Side-chain replacements in a nanobody against a bacterial PIN domain

The target is a bacterial PIN domain protein, possibly one domain of a longer chain. Its site is a mostly helical surface, including a short loop, where nonpolar side chains lie among charged ones.

Target sequence: MNVYPDTSFLVSLYALDANSPQAARKMRDPHAVFLLSDLAELELMNALQQRLFRKELKAVEIQASQTAFKEDLQAGVFQRRPVGTGVLYGRALQLSRKWTATLGTRTLDILHVAFALELRADMFFTFDRQQSKLAHAEGLKVF

The binder is a nanobody with this starting sequence: EVQLVESGGGVVQPGGSLRLSCVASRIISSFSFFAWYRQTPGNQRDWLATIRGQFLQYYADSVKGRFTVSRDNAKNTVYLQMNSLRPEDTALYYCRDETDDYWGQGTLVTVSS

Here is the predicted structure of the unmutated complex.
């Protein structure tokens, strides 16, 4: 079972919030292969910096989150797979034409679903309602 | 169901140290969130610290710099190292699996002269 976690899900794993228990439970599925896109990694790192900007976390806590993520990458928790830029943006344009006028999805929401489809995800893990709507519309099982 | 058993409580003088242990009855996932709480009579349980894996550690302001949470997954154990103890640290200390919402029975810490 290939699983694509978006940024909202990853943030709950690497910074304590109300969704952290639920995210932790979902990571325990022994049959899941957790996929990681370059976009999700970038957005996770940027979200941690935004929490520092908003003074929700201190620098030492951000460093701990970054270290935990690097350790999990080294342990093989996430599987990285390449997606060609042209293939990705071609899919993203198709999704935009098909859904944005109806769902009001933003470009990064579209790119996450485009990555999930090109990485052959079966499931899409998110705590974001807009992200969930697009993933569901494209036939991904949504958490 | 997970059972959590705390130990290491006792009587210590102000300025002293104690290390609490919390042993889980089965293997704990590196993704599980564990926390320490304490409770004085007539009060709600106060959150002290939370840990996930080896590196994600969060502390209440009241204990930052004095308490350290850690874990040893091979032993299914979460620790709370308490340094520079004060009389106001006297409480019943609880371990909680925040991921699956299980509580231990508590271990008593008394800080007095």
């Amino acid at each position: 079972m290939n699983v694509y976690p978006d940024t909202s899900f990853l943030v709950s794993l690497y910074a304590l919030d109300a969704n952290s228990p639920q995210a932790a439970r979902k990571m325990r599925d022994p049959h899941a292969v957790f996929l990681l896109s370059d976009l999700a990694e970038l957005e996770l790192m940027n979200a941690l910096q935004q929490r520092l900007f908003r003074k929700e976390l201190k620098a030492v806590e951000i460093q701990a989150s970054q270290t935990a993520f690097k350790e999990d990458l080294q342990a093989g928790v996430f599987q990285r797979r390449p997606v060609g830029t042209g293939v990705l943006y071609g899919r993203a344009l198709q999704l935009s034409r098909k859904w944005t006028a109806t769902l009001g999805t933003r470009t990064l929401d579209i790119l996450h679903v485009a990555f999930a489809l090109e990485l052959r995800a079966d499931m899409f893990f998110t705590f974001d309602r807009q992200q969930s709507k697009l993933a569901h519309a494209e036939g991904l099982k949504v958490f | 169901e997970v059972q959590l058993v705390e130990s290491g409580g006792g009587v210590v003088q102000p300025g002293g140290s104690l290390r609490l242990s919390c042993v889980a009855s089965r293997i704990i996932s590196s993704f599980s969130f564990f926390a320490w709480y304490r409770q004085t009579p007539g009060n709600q349980r106060d959150w002290l610290a939370t840990i996930r894996g080896q590196f994600l550690q969060y502390y209440a302001d009241s204990v930052k710099g004095r308490f350290t949470v850690s874990r040893d997954n091979a032993k299914n154990t979460v620790y709370l190292q308490m340094n520079s103890l004060r009389p106001e640290d006297t409480a019943l200390y609880y371990c909680r699996d925040e991921t699956d919402d299980y509580w231990g029975q508590g271990t008593l810490v008394t800080v007095s002269s």

Residues are numbered sequentially along each chain, not by an antibody scheme. Every structure is modeled, and every statement about binding is a prediction drawn from the modeled interface, not a measurement. Each trial makes replacements in the template, the best binder so far, and is compared with it.

Trial 1 makes T99→N in CDR3, and the predicted binding call is a large loss. Threonine rests against target A24 and R25 and hydrogen-bonds to R25 through its backbone. With asparagine, no reliable complex emerges; the more polar side chain may pack poorly here.

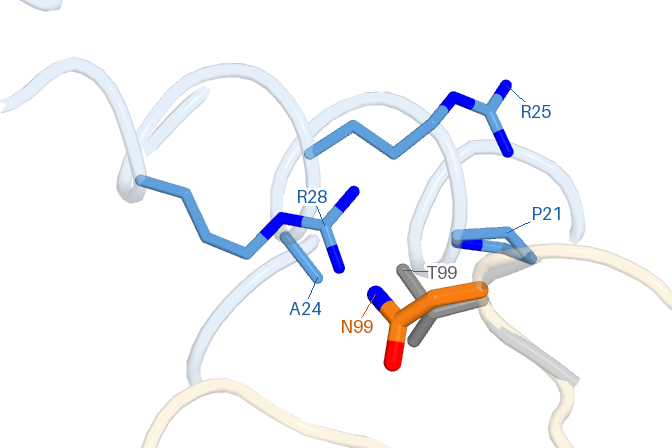
T99→N laid onto the earlier pose near target A24 and R25, with the old side chain gray, the new one orange and target residues blue. Here and below, any dashes link polar atoms that lie close in one sampled model; a bond that most other predictions lack is treated as absent in the text.

Following F31→Y in CDR1, trial 2, predicted binding is greatly reduced. Phenylalanine sits among target L13, A24, M27 and V77, whereas tyrosine keeps no consistent contact. This nonpolar patch probably cannot accommodate the added hydroxyl.

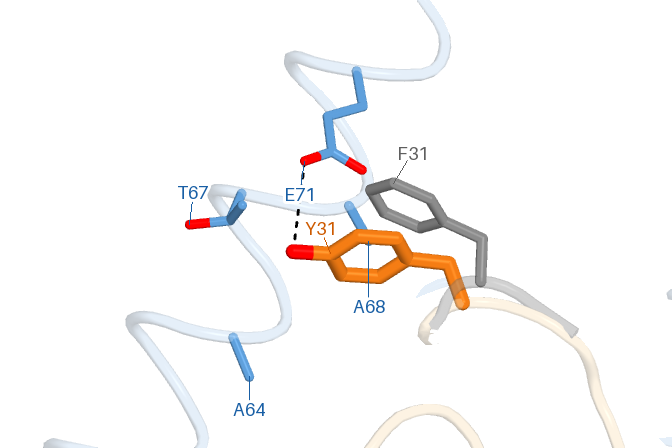
F31→Y near target A64, T67, A68 and E71, with the old binder laid onto the new pose.

Under T99→I, trial 3, computed affinity goes down steeply. The binder cannot be placed with confidence. Isoleucine branches like threonine but is larger and lacks the hydroxyl, so branching alone seems insufficient beside target A24 and R25.

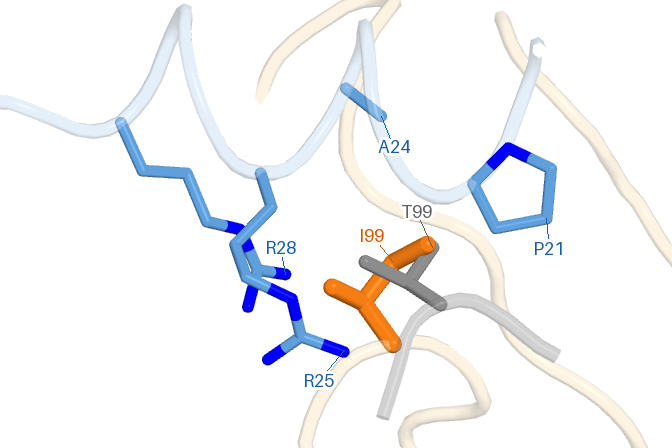
T99→I near target P21, A24, R25 and R28.

In trial 4, the prediction for Y58→S in CDR2 is a large loss. Tyrosine lies against target L16 and hydrogen-bonds to its backbone. The serine variant has no dependable pose, perhaps because serine is too short to reach this loop.

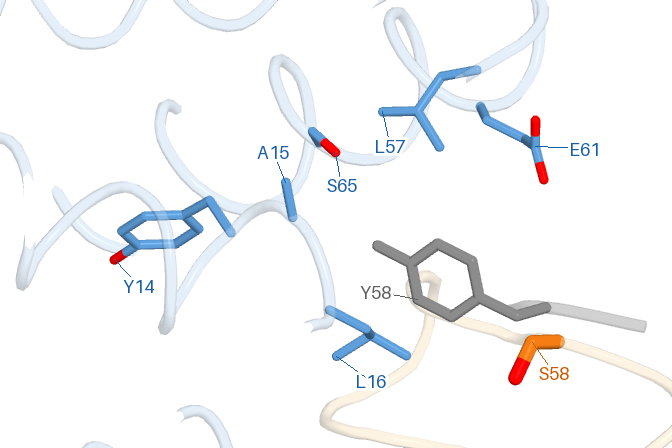
Y58→S beside target Y14, A15 and L16.

Following F31→V in trial 5, modeled binding is much weaker. No convincing complex forms. Valine is nonpolar, but probably too small to span the patch from target L13 to V77 as phenylalanine does.

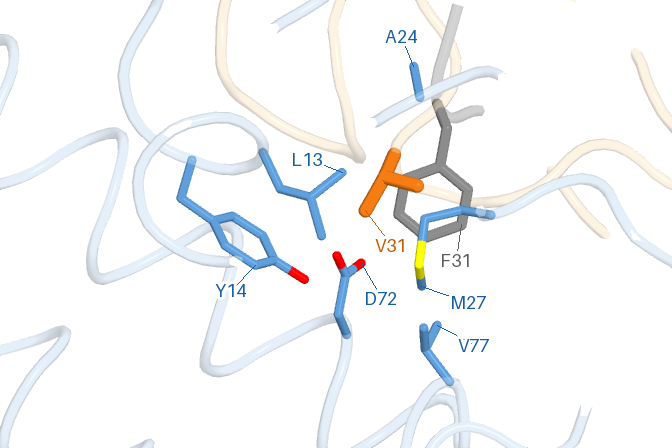
F31→V among target L13, A24, M27 and V77.

Under F33→T in CDR1, trial 6, expected affinity falls sharply. The original ring covers target L16, S20 and A24. With threonine the binder's placement is uncertain, suggesting that this broad packing surface matters.

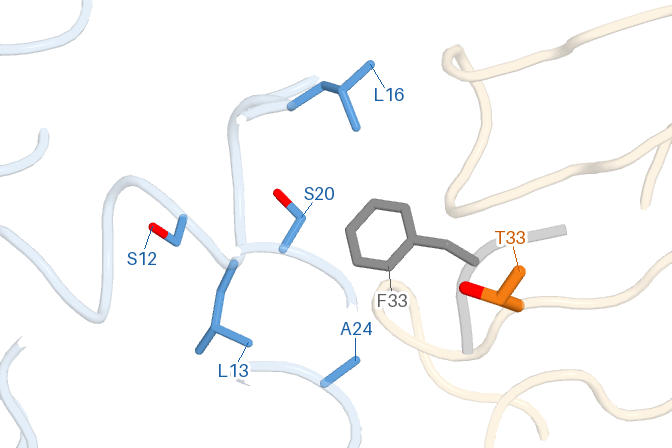
F33→T near target L16, S20 and A24.

For F55→Y in CDR2, trial 7, the predicted call is essentially no change. Both rings lie along target T67, A68 and E71, and the hydroxyl adds no new contact. The template keeps F55.

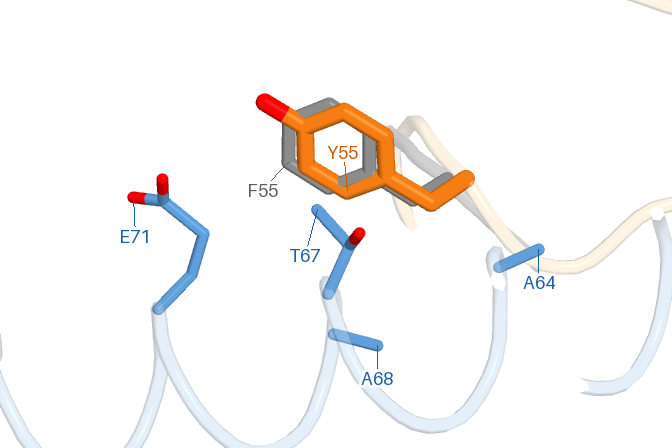
F55→Y alongside target T67, A68 and E71.

Following D100→Y in CDR3, trial 8, computed binding is greatly reduced. Aspartate forms a salt bridge with target R28, which neutral tyrosine cannot reproduce. Losing that charge pair may explain why the variant finds no settled pose.

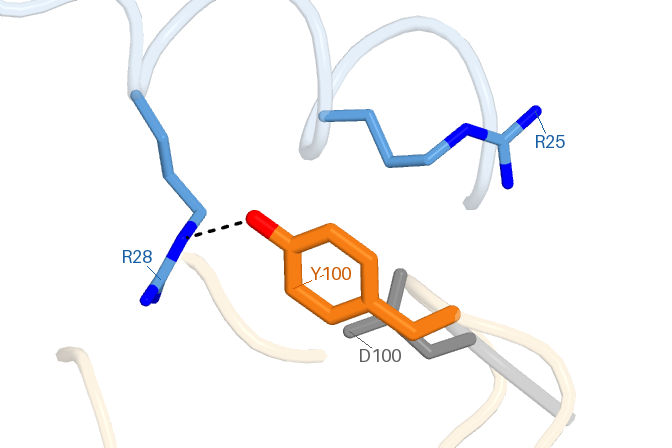
D100→Y near target R25 and R28.

Under Y58→G, trial 9, predicted affinity drops steeply. The complex is poorly defined. Glycine removes both the ring and the hydroxyl that meet target L16, supporting the inference that this position needs a substantial side chain.

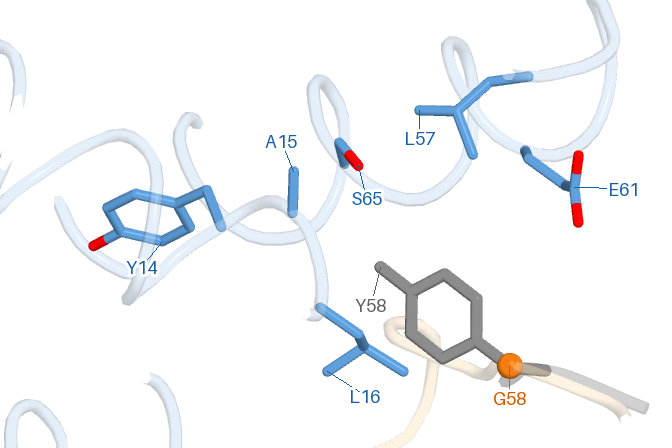
Y58→G near target A15, L16 and E61.

Trial 10 combines F55→L + Y58→H, and the computed result is a large loss. Leucine keeps target T67 but gives up A68 and E71. Histidine still touches target L16, exchanging the backbone hydrogen bond for one to target E61. Binder L56 also loses target A68. Thinner packing along the helix may be responsible, but neither replacement is tested alone.

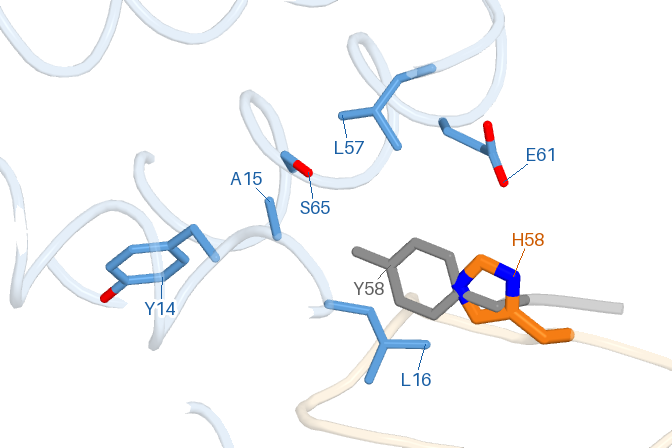
Y58→H near target L16 and E61.

Following S30→R in CDR1, trial 11, predicted binding is enhanced. Serine has no lasting contact, while arginine reaches target D72 to form a salt bridge and leans on target V77. Binder R52 also gains contact with target Y14. A long, positive side chain appears to suit this acidic spot, and R30 enters the template.

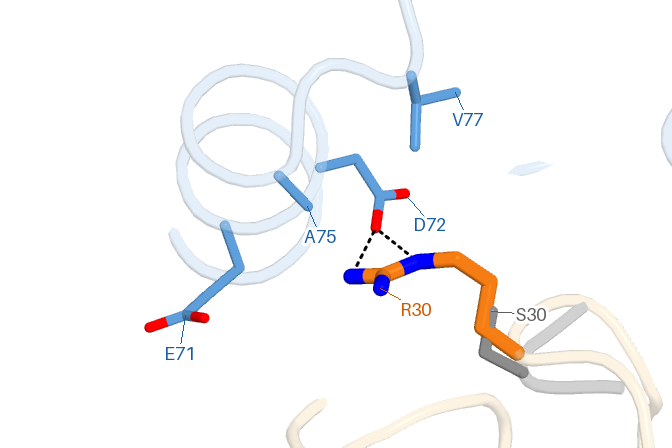
S30→R near target D72 and V77.

Under E98→Y in CDR3, trial 12, modeled affinity goes up. Glutamate only grazes target P21, whereas tyrosine packs against both L16 and P21. Covering these nonpolar residues with a ring apparently outweighs two lost contacts, binder F31 with target L13 and binder R52 with target Y14. Y98 is carried forward.

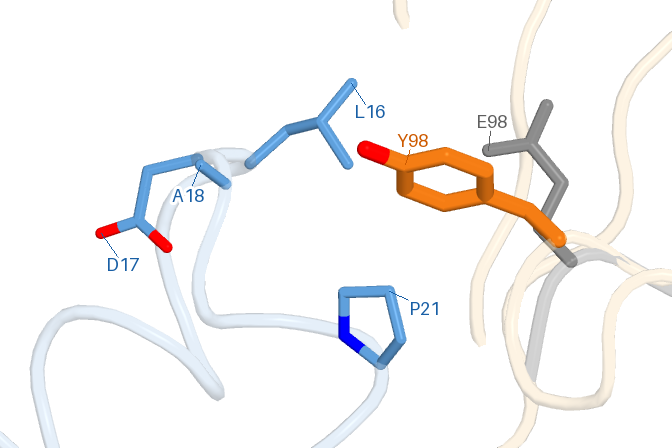
E98→Y beside target L16 and P21.

The prediction for L56→F + D100→K, trial 13, is a large loss. Binder L56, in CDR2, fits against target Y14, S65 and A68, while binder D100 pairs with target R28. The variant yields no trustworthy pose. Lysine may repel R28 and phenylalanine may crowd the helix, but their effects cannot be separated.

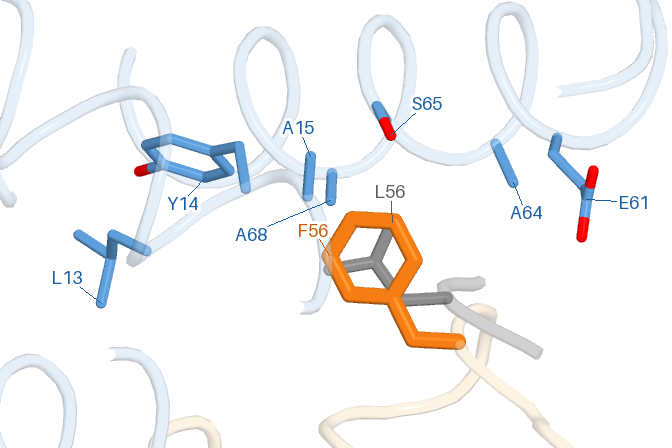
L56→F among target Y14, A64, S65 and A68.

Following F55→H + Y58→W in trial 14, computed binding is enhanced. Histidine stays against target T67 and forms a hydrogen bond to target E71. Tryptophan gives up tyrosine's hydrogen bond but covers target A15 as well as L16. Binder F31 and F33 both gain contact with target L13. The polar pairing and the wider ring may each contribute, and both replacements join the template.

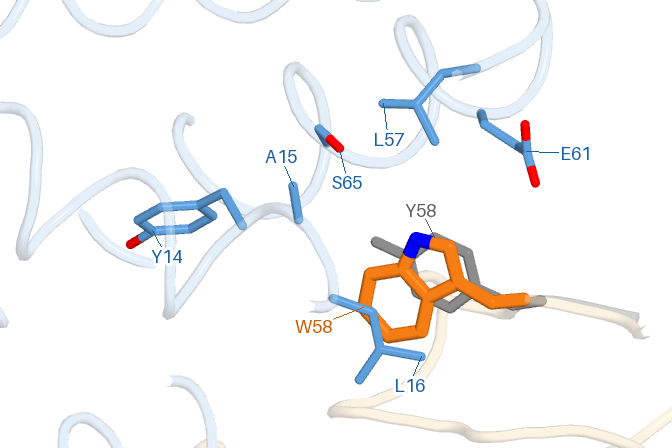
Y58→W beside target A15 and L16.

Under R52→S + T99→Y, trial 15, expected affinity goes down sharply. Serine, in CDR2, loses arginine's salt bridge to target D72 and its hydrogen bond to the backbone of target L13. Tyrosine keeps the backbone bond to target R25 but packs against R25 and R28 instead of A24. Binder D100 loses its salt bridge, and binder F31 and Y98 each lose a contact. New contacts from binder Q54 to target A68 and D72 evidently do not compensate, though the blame cannot be assigned to one replacement.

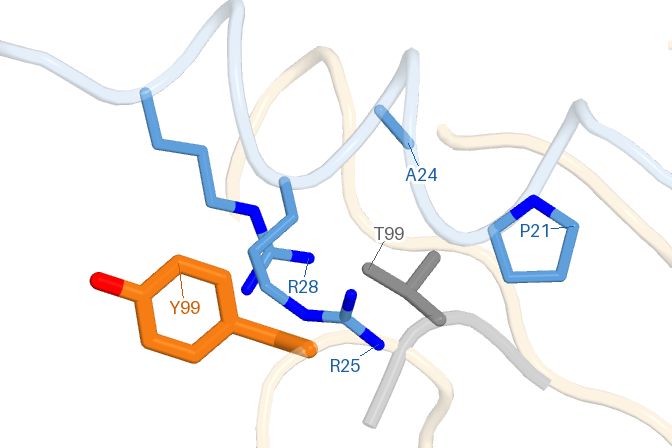
T99→Y near target A24, R25 and R28.

For F33→Y, trial 16, the predicted call is a loss. Tyrosine retains target L16, S20 and A24 and adds hydrogen bonds to the backbone of target S12 and L13. However, its ring no longer packs against L13, and binder F31 loses target D72. Burying the hydroxyl may cost more than the new bonds return.

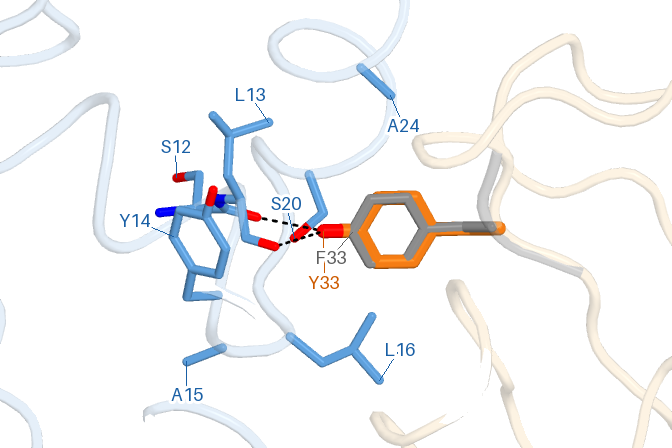
F33→Y among target S12, L13, L16, S20 and A24.

Following L56→V in trial 17, modeled binding is reduced. Leucine nestles among target Y14, A64, S65 and A68, which the shorter valine only brushes. Binder R52 regains target Y14, but binder K64 comes near the similarly charged target K58. Looser packing is a likely cause, and L56 stays.

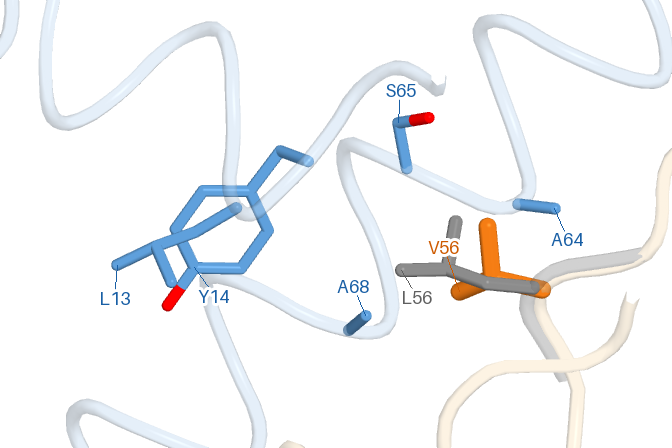
L56→V near target Y14, A64, S65 and A68.

Under F34→M in CDR1, trial 18, predicted affinity holds about steady. Neither side chain makes a persistent contact with the target, which fits the outcome. The template keeps F34.

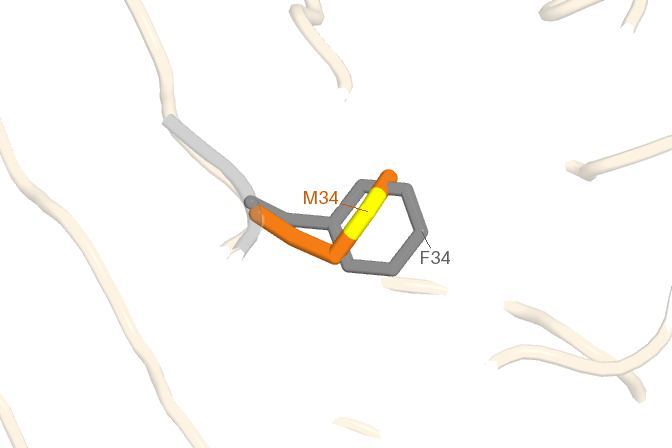
F34→M, with no target residue close enough to be drawn.

The best design is the template from trial 14, carrying S30→R + F55→H + Y58→W + E98→Y. It is predicted to bind far better than the starting nanobody, and its interface is modeled with confidence.

Final sequence: EVQLVESGGGVVQPGGSLRLSCVASRIISRFSFFAWYRQTPGNQRDWLATIRGQHLQWYADSVKGRFTVSRDNAKNTVYLQMNSLRPEDTALYYCRDYTDDYWGQGTLVTVSS

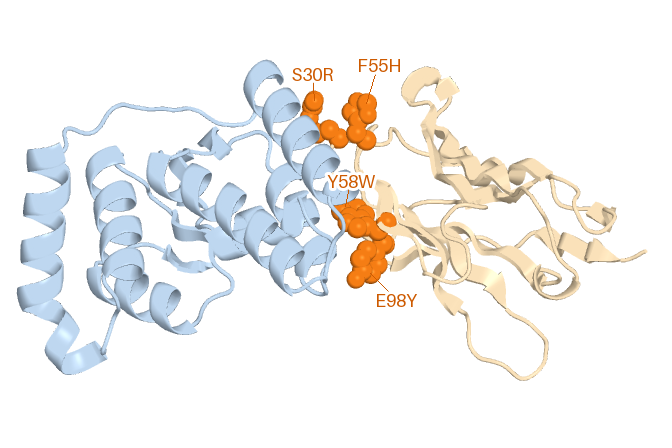
The final complex, with the target pale blue, the binder pale orange and side chains that differ from the start as orange spheres.

Against this target, the predictions favor a well-filled nonpolar center. Binder positions 31 and 33 do best with phenylalanine against the surface around target L13 and A24, and position 56 with leucine beside target Y14. Target L16 is surrounded by binder F33, W47, T50, W58 and Y98, with large aromatic rings favored at 58 and 98.

Around that center, the predictions favor matched polar partners: binder R30 and R52 for target D72, binder D100 for target R28, and threonine at binder position 99 beside target A24 and R25. Binder H55 pairs with target E71, although it is tested only together with W58. The predictions argue against shrinking the side chains at binder positions 31, 33, 56 and 58, adding a hydroxyl to the rings at 31 or 33, and removing the charges that form the salt bridges.